Reading the interface between a minibinder and a SET domain methyltransferase

The starting design is a 67-residue helical minibinder that lays its second and third helices against a largely helical patch of a SET domain-containing protein-lysine N-methyltransferase from Cyanobacteriota. All structures and binding outcomes here are computed predictions, and none has been measured in an assay.

Target sequence: MLQVQQTADGKGKRLTTTMPIPRDTAFHLIRQYRPATEKTYTSVQIDIDHSIEEFYLAHLNHSCEPNVIIDTTKLELRAIRDIAPGEDLTFFYPSTEWQMTQPFQCLCGATDCIGTVSGARDLPLNVLGEYFINQHIGAMAMEHLLGAQQLKTPIAV

Starting binder sequence: DDPEIRRMEAYLAEAMREDPAFKEQYERYHRKFQQAWGGAPPEIAREAFRQFLQLMKIPLRAIEAGR

Folding the sequences together gives this model.
């Protein structure tokens, strides 16, 4: 049972649960969604070249210590630890977003906070490797790696 | 000489023994990596190779369509 609530400061929304969610539970199927015609702050990238809008996904906030993943292959939300009722549901935005149109400064306070949330393109791979990431992010990161050197050694071999 | 690279290579070698389709994918991308980075200075090539190994642990989909 998912609820959209206002944040304590009244300036935003957050997704919460009314029931405990055990670790590894697929607790939400992403079935009622539409294609996003352009990237927005509420759209979620699900493949190399398209994004969706979905009511519950629009209210998942970023955390550098997330409790949820968006699995874009299965189109579901999955808990990655036990979640208590009333707890914010959060995911790691670079696990779906390659390059965000509206980057922001993370205020989570975690020791290993990434600071600026701008998508996976801007993060070192050792940082990305600490998190679940979706297959399209892996594919885009490989394309980025393979393309980064081509201008430096085009005919040296 | 890099313990992290050795650990990742061992992990991927086991995955390749268990999954022939993954082995073929790994070999295809490894050839592309060598074409892109084979001429780079050794310390730079080693860092790029570390990144390549990290990425090969993730199932890759239609990456060739974008290249």
């Amino acid at each position: 049972m998912l609820q959209v609530q206002q944040t304590a400061d009244g300036k935003g929304k957050r997704l919460t649960t009314t029931m405990p969610i055990p670790r590894d539970t697929a607790f939400h199927l992403i079935r009622q969604y539409r294609p996003a015609t352009e990237k927005t702050y509420t759209s979620v990238q699900i493949d190399i070249d398209h994004s969706i809008e979905e009511f519950y996904l629009a209210h998942l906030n970023h955390s550098c210590e997330p409790n949820v993943i968006i699995d874009t292959t299965k189109l579901e939300l999955r808990a990655i630890r036990d979640i208590a009722p009333g707890e914010d549901l959060t995911f790691f935005y670079p696990s779906t977003e390659w390059q965000m149109t509206q980057p922001f400064q993370c205020l989570c306070g975690a020791t290993d906070c990434i600071g600026t949330v701008s998508g996976a393109r801007d993060l070192p791979l050792n940082v990305l490797g600490e998190y679940f990431i979706n297959q399209h992010i892996g594919a885009m990161a490989m394309e980025h790696l393979l393309g980064a050197q081509q201008l430096k050694t085009p005919i040296a071999v | 000489d890099d313990p992290e690279i050795r650990r990742m290579e061992a992990y991927l070698a086991e995955a390749m023994r268990e999954d022939p389709a993954f082995k073929e994918q790994y070999e295809r991308y490894h050839r592309k990596f060598q074409q892109a980075w084979g001429g780079a200075p050794p310390e730079i090539a080693r860092e790029a190779f570390r990144q390549f190994l990290q990425l090969m642990k993730i199932p890759l989909r239609a990456i060739e369509a974008g290249r």

Below, residues numbered up to 67 belong to the binder, and higher numbers belong to the target. From helix 2, Tyr29 rests on the target's Met142 and Lys32 on Leu146, while Trp37 lies along Leu145, Ala148 and Gln149. From helix 3, Gln51 meets Leu125 and Leu145, Phe52 and Met56 meet Met142, and Leu55 sits among Leu125, Ala141, Met142 and Leu145. Farther along, Ile58, Leu60 and Ile63 touch Ile133, Gly138 and Ala139, respectively. Each candidate is compared with the parent sequence, meaning the best design so far.

We begin with Phe52→Leu/Gln54→Arg. Phe52 rests on the target's Met142, and Gln54 grazes Leu125 and Asn126. This variant's predicted binding is far weaker than the parent's, and it cannot be placed reliably on the target. Losing an aromatic ring against methionine may be costly, but the new charge could also be responsible.

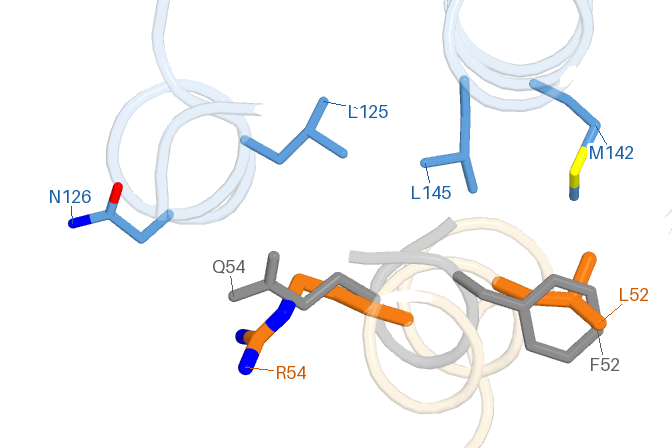
Phe52→Leu/Gln54→Arg near the target's Leu125, Asn126, Met142 and Leu145, with old side chains in gray, new ones in orange and target residues in blue. In every panel, a dashed line is a polar contact in that particular model; the text goes by what most predictions agree on, which may be fewer bonds.

Gln54→Ala/Leu55→Glu changes the same peripheral glutamine along with the leucine nestled among the target's Leu125, Ala141, Met142 and Leu145. The pair renders the binder much less sticky in the prediction, with no dependable placement. Burying a carboxylate among nonpolar groups is the likely problem, since it must shed water without gaining a partner, although Ala54 is not tested separately.

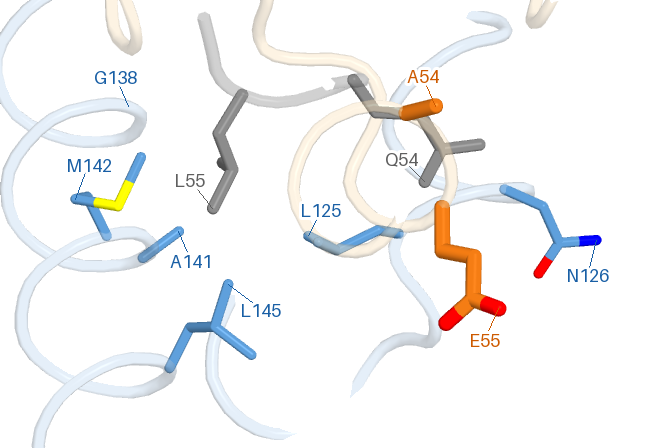
Gln54→Ala/Leu55→Glu laid onto the earlier pose, with the target's Leu125, Asn126, Met142 and Leu145.

In Ala36→Asn/Ala62→Gly, the first alanine brushes the target's Leu146 and Gln149, and the second has no steady partner. As a result of these substitutions, much predicted affinity is lost. The binder shifts: Asn36 meets Gln149 and hydrogen-bonds through backbone to Lys152, Gly62 skims Phe132, and Glu47 reaches Pro154. These added contacts do not explain the loss, though glycine may loosen helix 3.

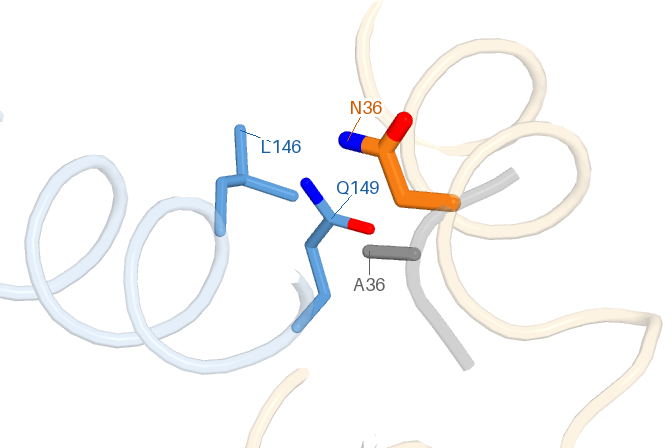
Ala36→Asn beside the target's Leu146 and Gln149.

Ala48→Asp/Gln54→Glu puts acids at two positions of light contact, Ala48 by the target's Leu145 and Gln54 by Leu125 and Asn126. According to the prediction, the binder becomes far worse at holding the target, and its position is uncertain. Both charges would border leucines, which plausibly makes them expensive even at the rim.

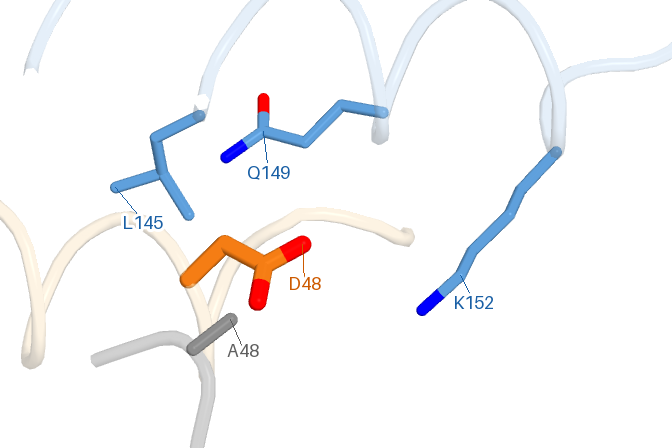
Ala48→Asp with the target's Leu145, Gln149 and Lys152.

Trp37→Gln replaces a ring that covers the target's Leu145, Ala148 and Gln149 and hydrogen-bonds to the Leu145 backbone. Predicted binding is far weaker than the parent's, and no trustworthy arrangement emerges. This single substitution isolates the importance of Trp37. Glutamine can also donate a hydrogen bond, so the size and shape of the indole probably matter too.

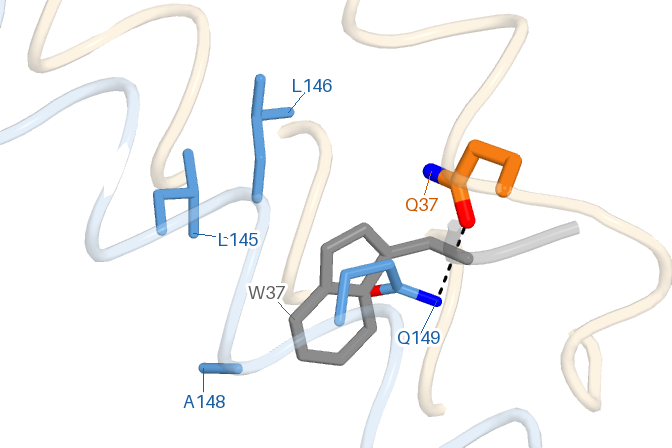
Trp37→Gln with the target's Leu145, Leu146, Ala148 and Gln149.

Leu55→Met/Arg67→Thr alters the leucine between the target's Leu125 and Met142, plus a terminal arginine with no lasting contact. These substitutions leave the modelled binder much less sticky and without a well-defined position. Methionine is nonpolar but longer and more flexible, so it may fit this hollow poorly. A contribution from Thr67 cannot be excluded.

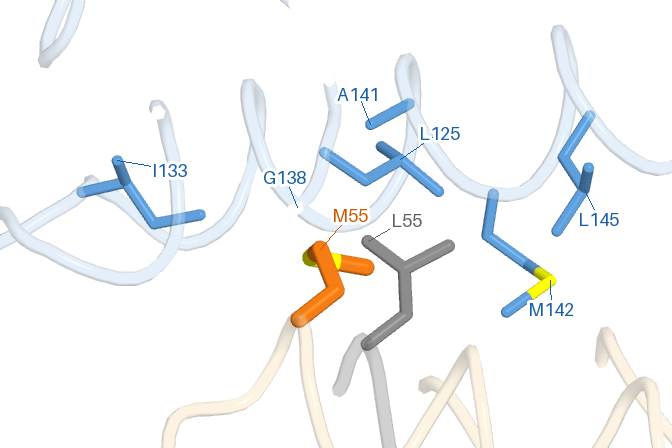
Leu55→Met among the target's Leu125, Ile133, Ala141, Met142 and Leu145.

Phe33→Gln/Trp37→Tyr changes two aromatics, one grazing the target's Leu146 and the other lying along Leu145. Predicted affinity falls steeply, and the docking is unreliable. Tyrosine may not reproduce the indole's coverage and hydrogen-bond geometry, while Gln33 removes more nonpolar surface nearby.

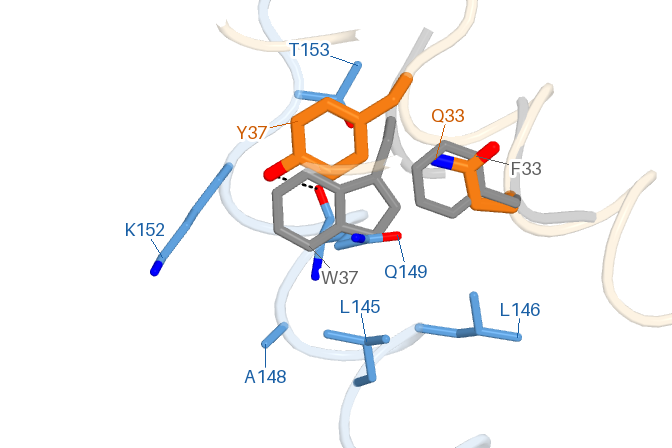
Phe33→Gln/Trp37→Tyr with the target's Leu145, Leu146, Ala148 and Gln149.

Next comes Ala36→Ser/Phe52→Ile, where the alanine lightly touches the target's Leu146 and Gln149 and the phenylalanine meets Met142. The prediction makes this binder far worse at holding the target, with no clear placement. Two aliphatic replacements for Phe52 have now accompanied large losses, suggesting that the ring matters, though neither is made alone.

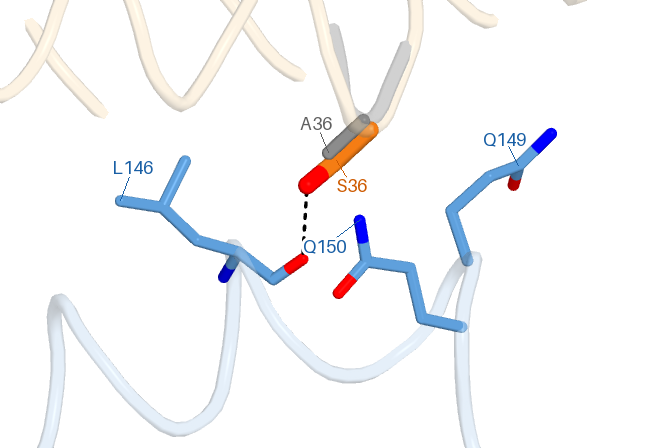
Ala36→Ser near the target's Leu146, Gln149 and Gln150.

Ala36→Arg/Ala62→Asn revisits the alanine beside the target's Leu146 and Gln149 and the alanine with no steady partner. Predicted binding is stronger, and this candidate becomes the parent sequence. In a shifted pose, Arg36 lies on Leu146 and hydrogen-bonds to the backbone of Ala148 and Gln149. Asn62 rests on Phe132 and hydrogen-bonds to the Ile133 backbone. Trp37 also gains Gln150 and Leu151, and Glu47 meets Leu151. Both new side chains seem to reach polar backbone groups that alanine cannot, so the credit cannot be divided.

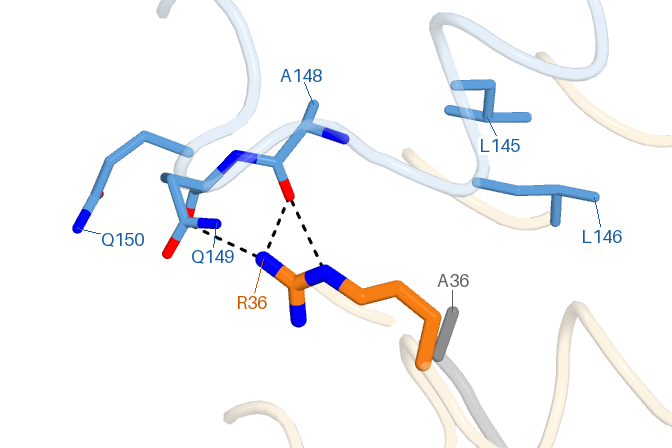
Ala36→Arg with the target's Leu145, Leu146, Ala148, Gln149 and Gln150.

On this parent we examine Trp37→Gln/Arg67→Asn. Trp37 now covers the target's Leu145, Gln150 and Leu151 and retains its backbone hydrogen bond, while Arg67 has no regular partner. The pair renders the binder less sticky in the prediction. It adopts a different pose, with Gln37 hydrogen-bonding to Glu143 and touching Leu146, and Asn67 making no steady contact. A new polar bond apparently does not repay the loss of the indole.

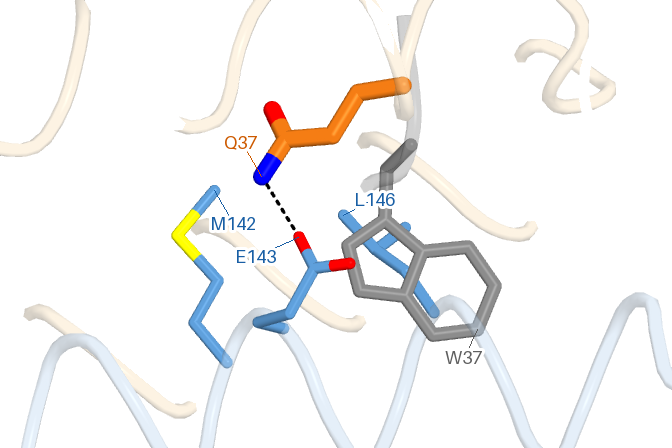
Trp37→Gln with the old binder laid onto the new pose, beside the target's Met142, Glu143 and Leu146.

Gln51→Met/Arg67→Pro replaces a glutamine spanning the target's Leu125 and Leu145, together with the unengaged terminal residue. As a result, predicted affinity is lost. Met51 keeps only Leu125, and as the binder shifts, Arg36 loses its backbone hydrogen bonds and Trp37 leaves Gln150. A greasier side chain need not fit better beside leucines, although Pro67 may share the responsibility.

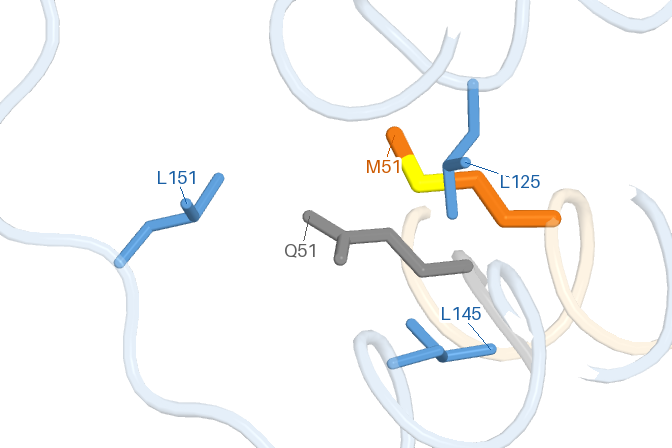
Gln51→Met with the target's Leu125, Leu145 and Leu151.

Phe33→Trp/Trp37→Phe exchanges the ring brushing the target's Leu146 with the ring bonded to the Leu145 backbone. According to the prediction, the binder holds the target less well. The pose shifts, Trp33 settles on Leu146, and Lys32 forms a salt bridge with Glu143. However, Phe37 keeps only nonpolar contact with Leu145, Arg36 loses its backbone hydrogen bonds, and Glu47 leaves Leu151. Phenylalanine lacks the indole NH, which probably contributes to the loss.

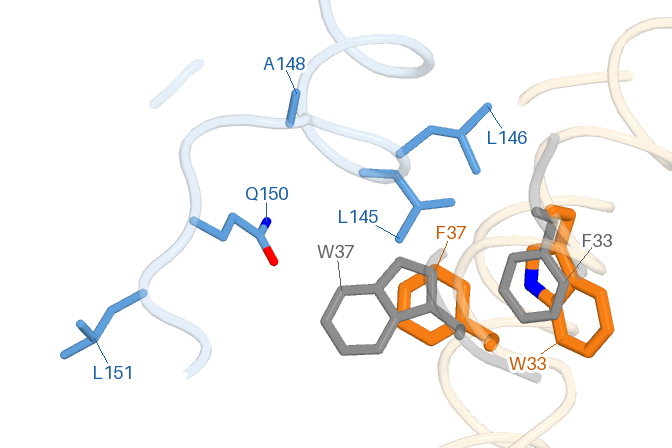
Phe33→Trp/Trp37→Phe with the target's Leu145, Leu146, Ala148, Gln150 and Leu151.

Leu55→Val shortens the side chain surrounded by the target's Leu125, Ala141, Met142 and Leu145. Predicted binding is about on par with that of the parent, which is retained. Val55 gives up Leu145 but keeps the other neighbors, while Trp37 picks up Ala148. Set beside the glutamate and methionine candidates, made on the earlier parent, this suggests that the hollow accepts compact, branched, nonpolar residues.

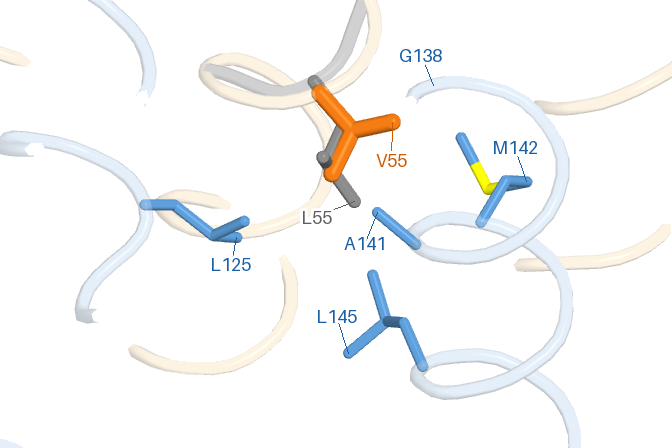
Leu55→Val among the target's Leu125, Gly138, Ala141, Met142 and Leu145.

Lys32→Tyr puts a ring where a lysine leans on the target's Leu146. This substitution alone makes the modelled binder far less sticky, and its placement becomes doubtful. Lysine offers a flexible hydrocarbon stem and a positive tip near the acidic Glu143, and a bulky, neutral ring may suit that setting poorly.

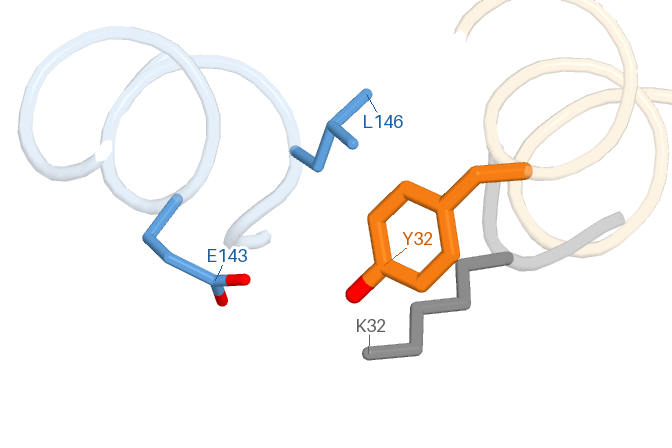
Lys32→Tyr beside the target's Glu143 and Leu146.

Trp37→Val/Phe52→Val shrinks the aromatics that rest on the target's Leu145 and Met142, respectively. Predicted affinity drops sharply, and no credible docking remains. Valine preserves nonpolar character but probably covers too little surface, and it cannot supply tryptophan's side-chain hydrogen bond.

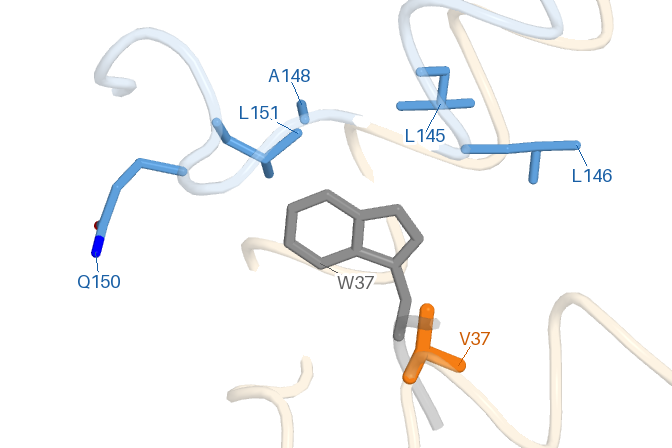
Trp37→Val laid onto the earlier pose, with the target's Leu145, Leu146, Ala148, Gln150 and Leu151.

Lys32→Arg/Pro59→Ile changes the lysine on the target's Leu146 and a helix 3 proline with no steady contact. The prediction makes the binder better at holding the target, so this becomes the parent sequence. Arg32 forms a salt bridge with Glu143 and lies against Leu146 and Gln149, while Ile59 grazes Gly138 and Met142. The pose shifts, bringing Phe33 onto Leu146 and Ile58 onto Gly129, although Arg36 loses its backbone hydrogen bonds and Trp37 leaves Gln150. The salt bridge may help, but an earlier candidate gained one here and still fared worse. Replacing proline may also steady the helix, and the two effects are not separated.

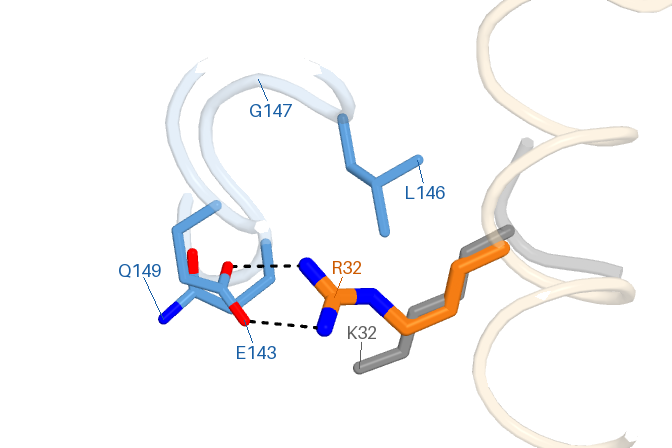
Lys32→Arg with the target's Glu143, Leu146, Gly147 and Gln149.

Gly66→Asn changes a residue at the end of helix 3 whose backbone hydrogen-bonds to the target's Lys74. Predicted binding is stronger than the parent's, and the substitution is kept. Asn66 lacks that bond and only skims Asp71, Thr73, Lys74 and Phe132, but Asn62 gains Gln135 and Ala65 settles on Phe132. The benefit therefore seems indirect, perhaps a better seating of the helix end.

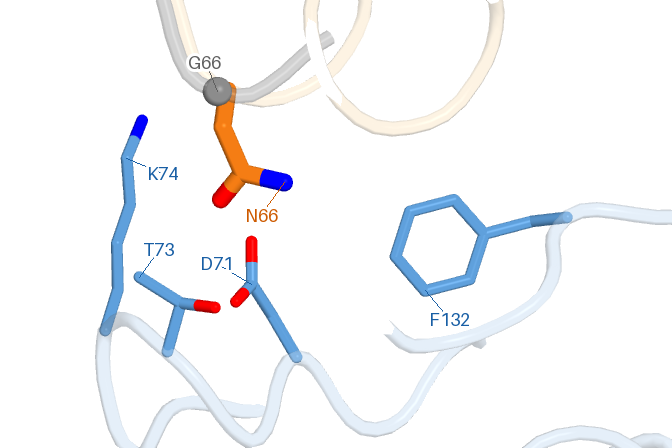
Gly66→Asn near the target's Asp71, Thr73, Lys74 and Phe132.

The best design overall carries Lys32→Arg/Ala36→Arg/Pro59→Ile/Ala62→Asn/Gly66→Asn. It is predicted to bind far better than the starting design, with a confidently modelled interface.

Final binder sequence: DDPEIRRMEAYLAEAMREDPAFKEQYERYHRRFQQRWGGAPPEIAREAFRQFLQLMKIILRNIEANR

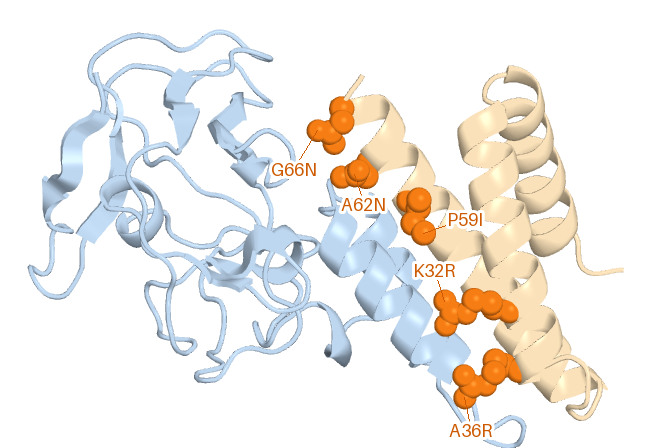
The whole final complex, with the target in pale blue, the binder in pale orange and side chains that differ from the start as orange spheres.

The predictions favor a binder that covers the target's nonpolar Leu125, Met142, Leu145 and Leu146. Position 37 wants tryptophan, which both covers Leu145 and bonds to its backbone. Position 55 suits leucine or valine. Tyr29, Phe52 and Met56 surround Met142, and Gln51 spans Leu125 and Leu145. Keeping Phe52 and Gln51 is favored, though the evidence comes from paired substitutions.

Around this core, the predictions favor arginines at 32 and 36, whose long side chains lie on the target's Leu146, with Arg32 also pairing with Glu143. Toward the end of helix 3, they favor isoleucine over proline at 59 and asparagines at 62 and 66. There, Arg61 and Asn62 hydrogen-bond to the backbone of Gly129 and Ile133, while Ile58 and Ala65 add nonpolar contact. Of the retained substitutions, only Asn66 is tested alone.

The clearest things to avoid are glutamine or smaller nonpolar residues in place of Trp37, and tyrosine at 32. With less certainty, the predictions also disfavor acids at 48, 54 and 55, methionine at 51 or 55, and glycine at 62.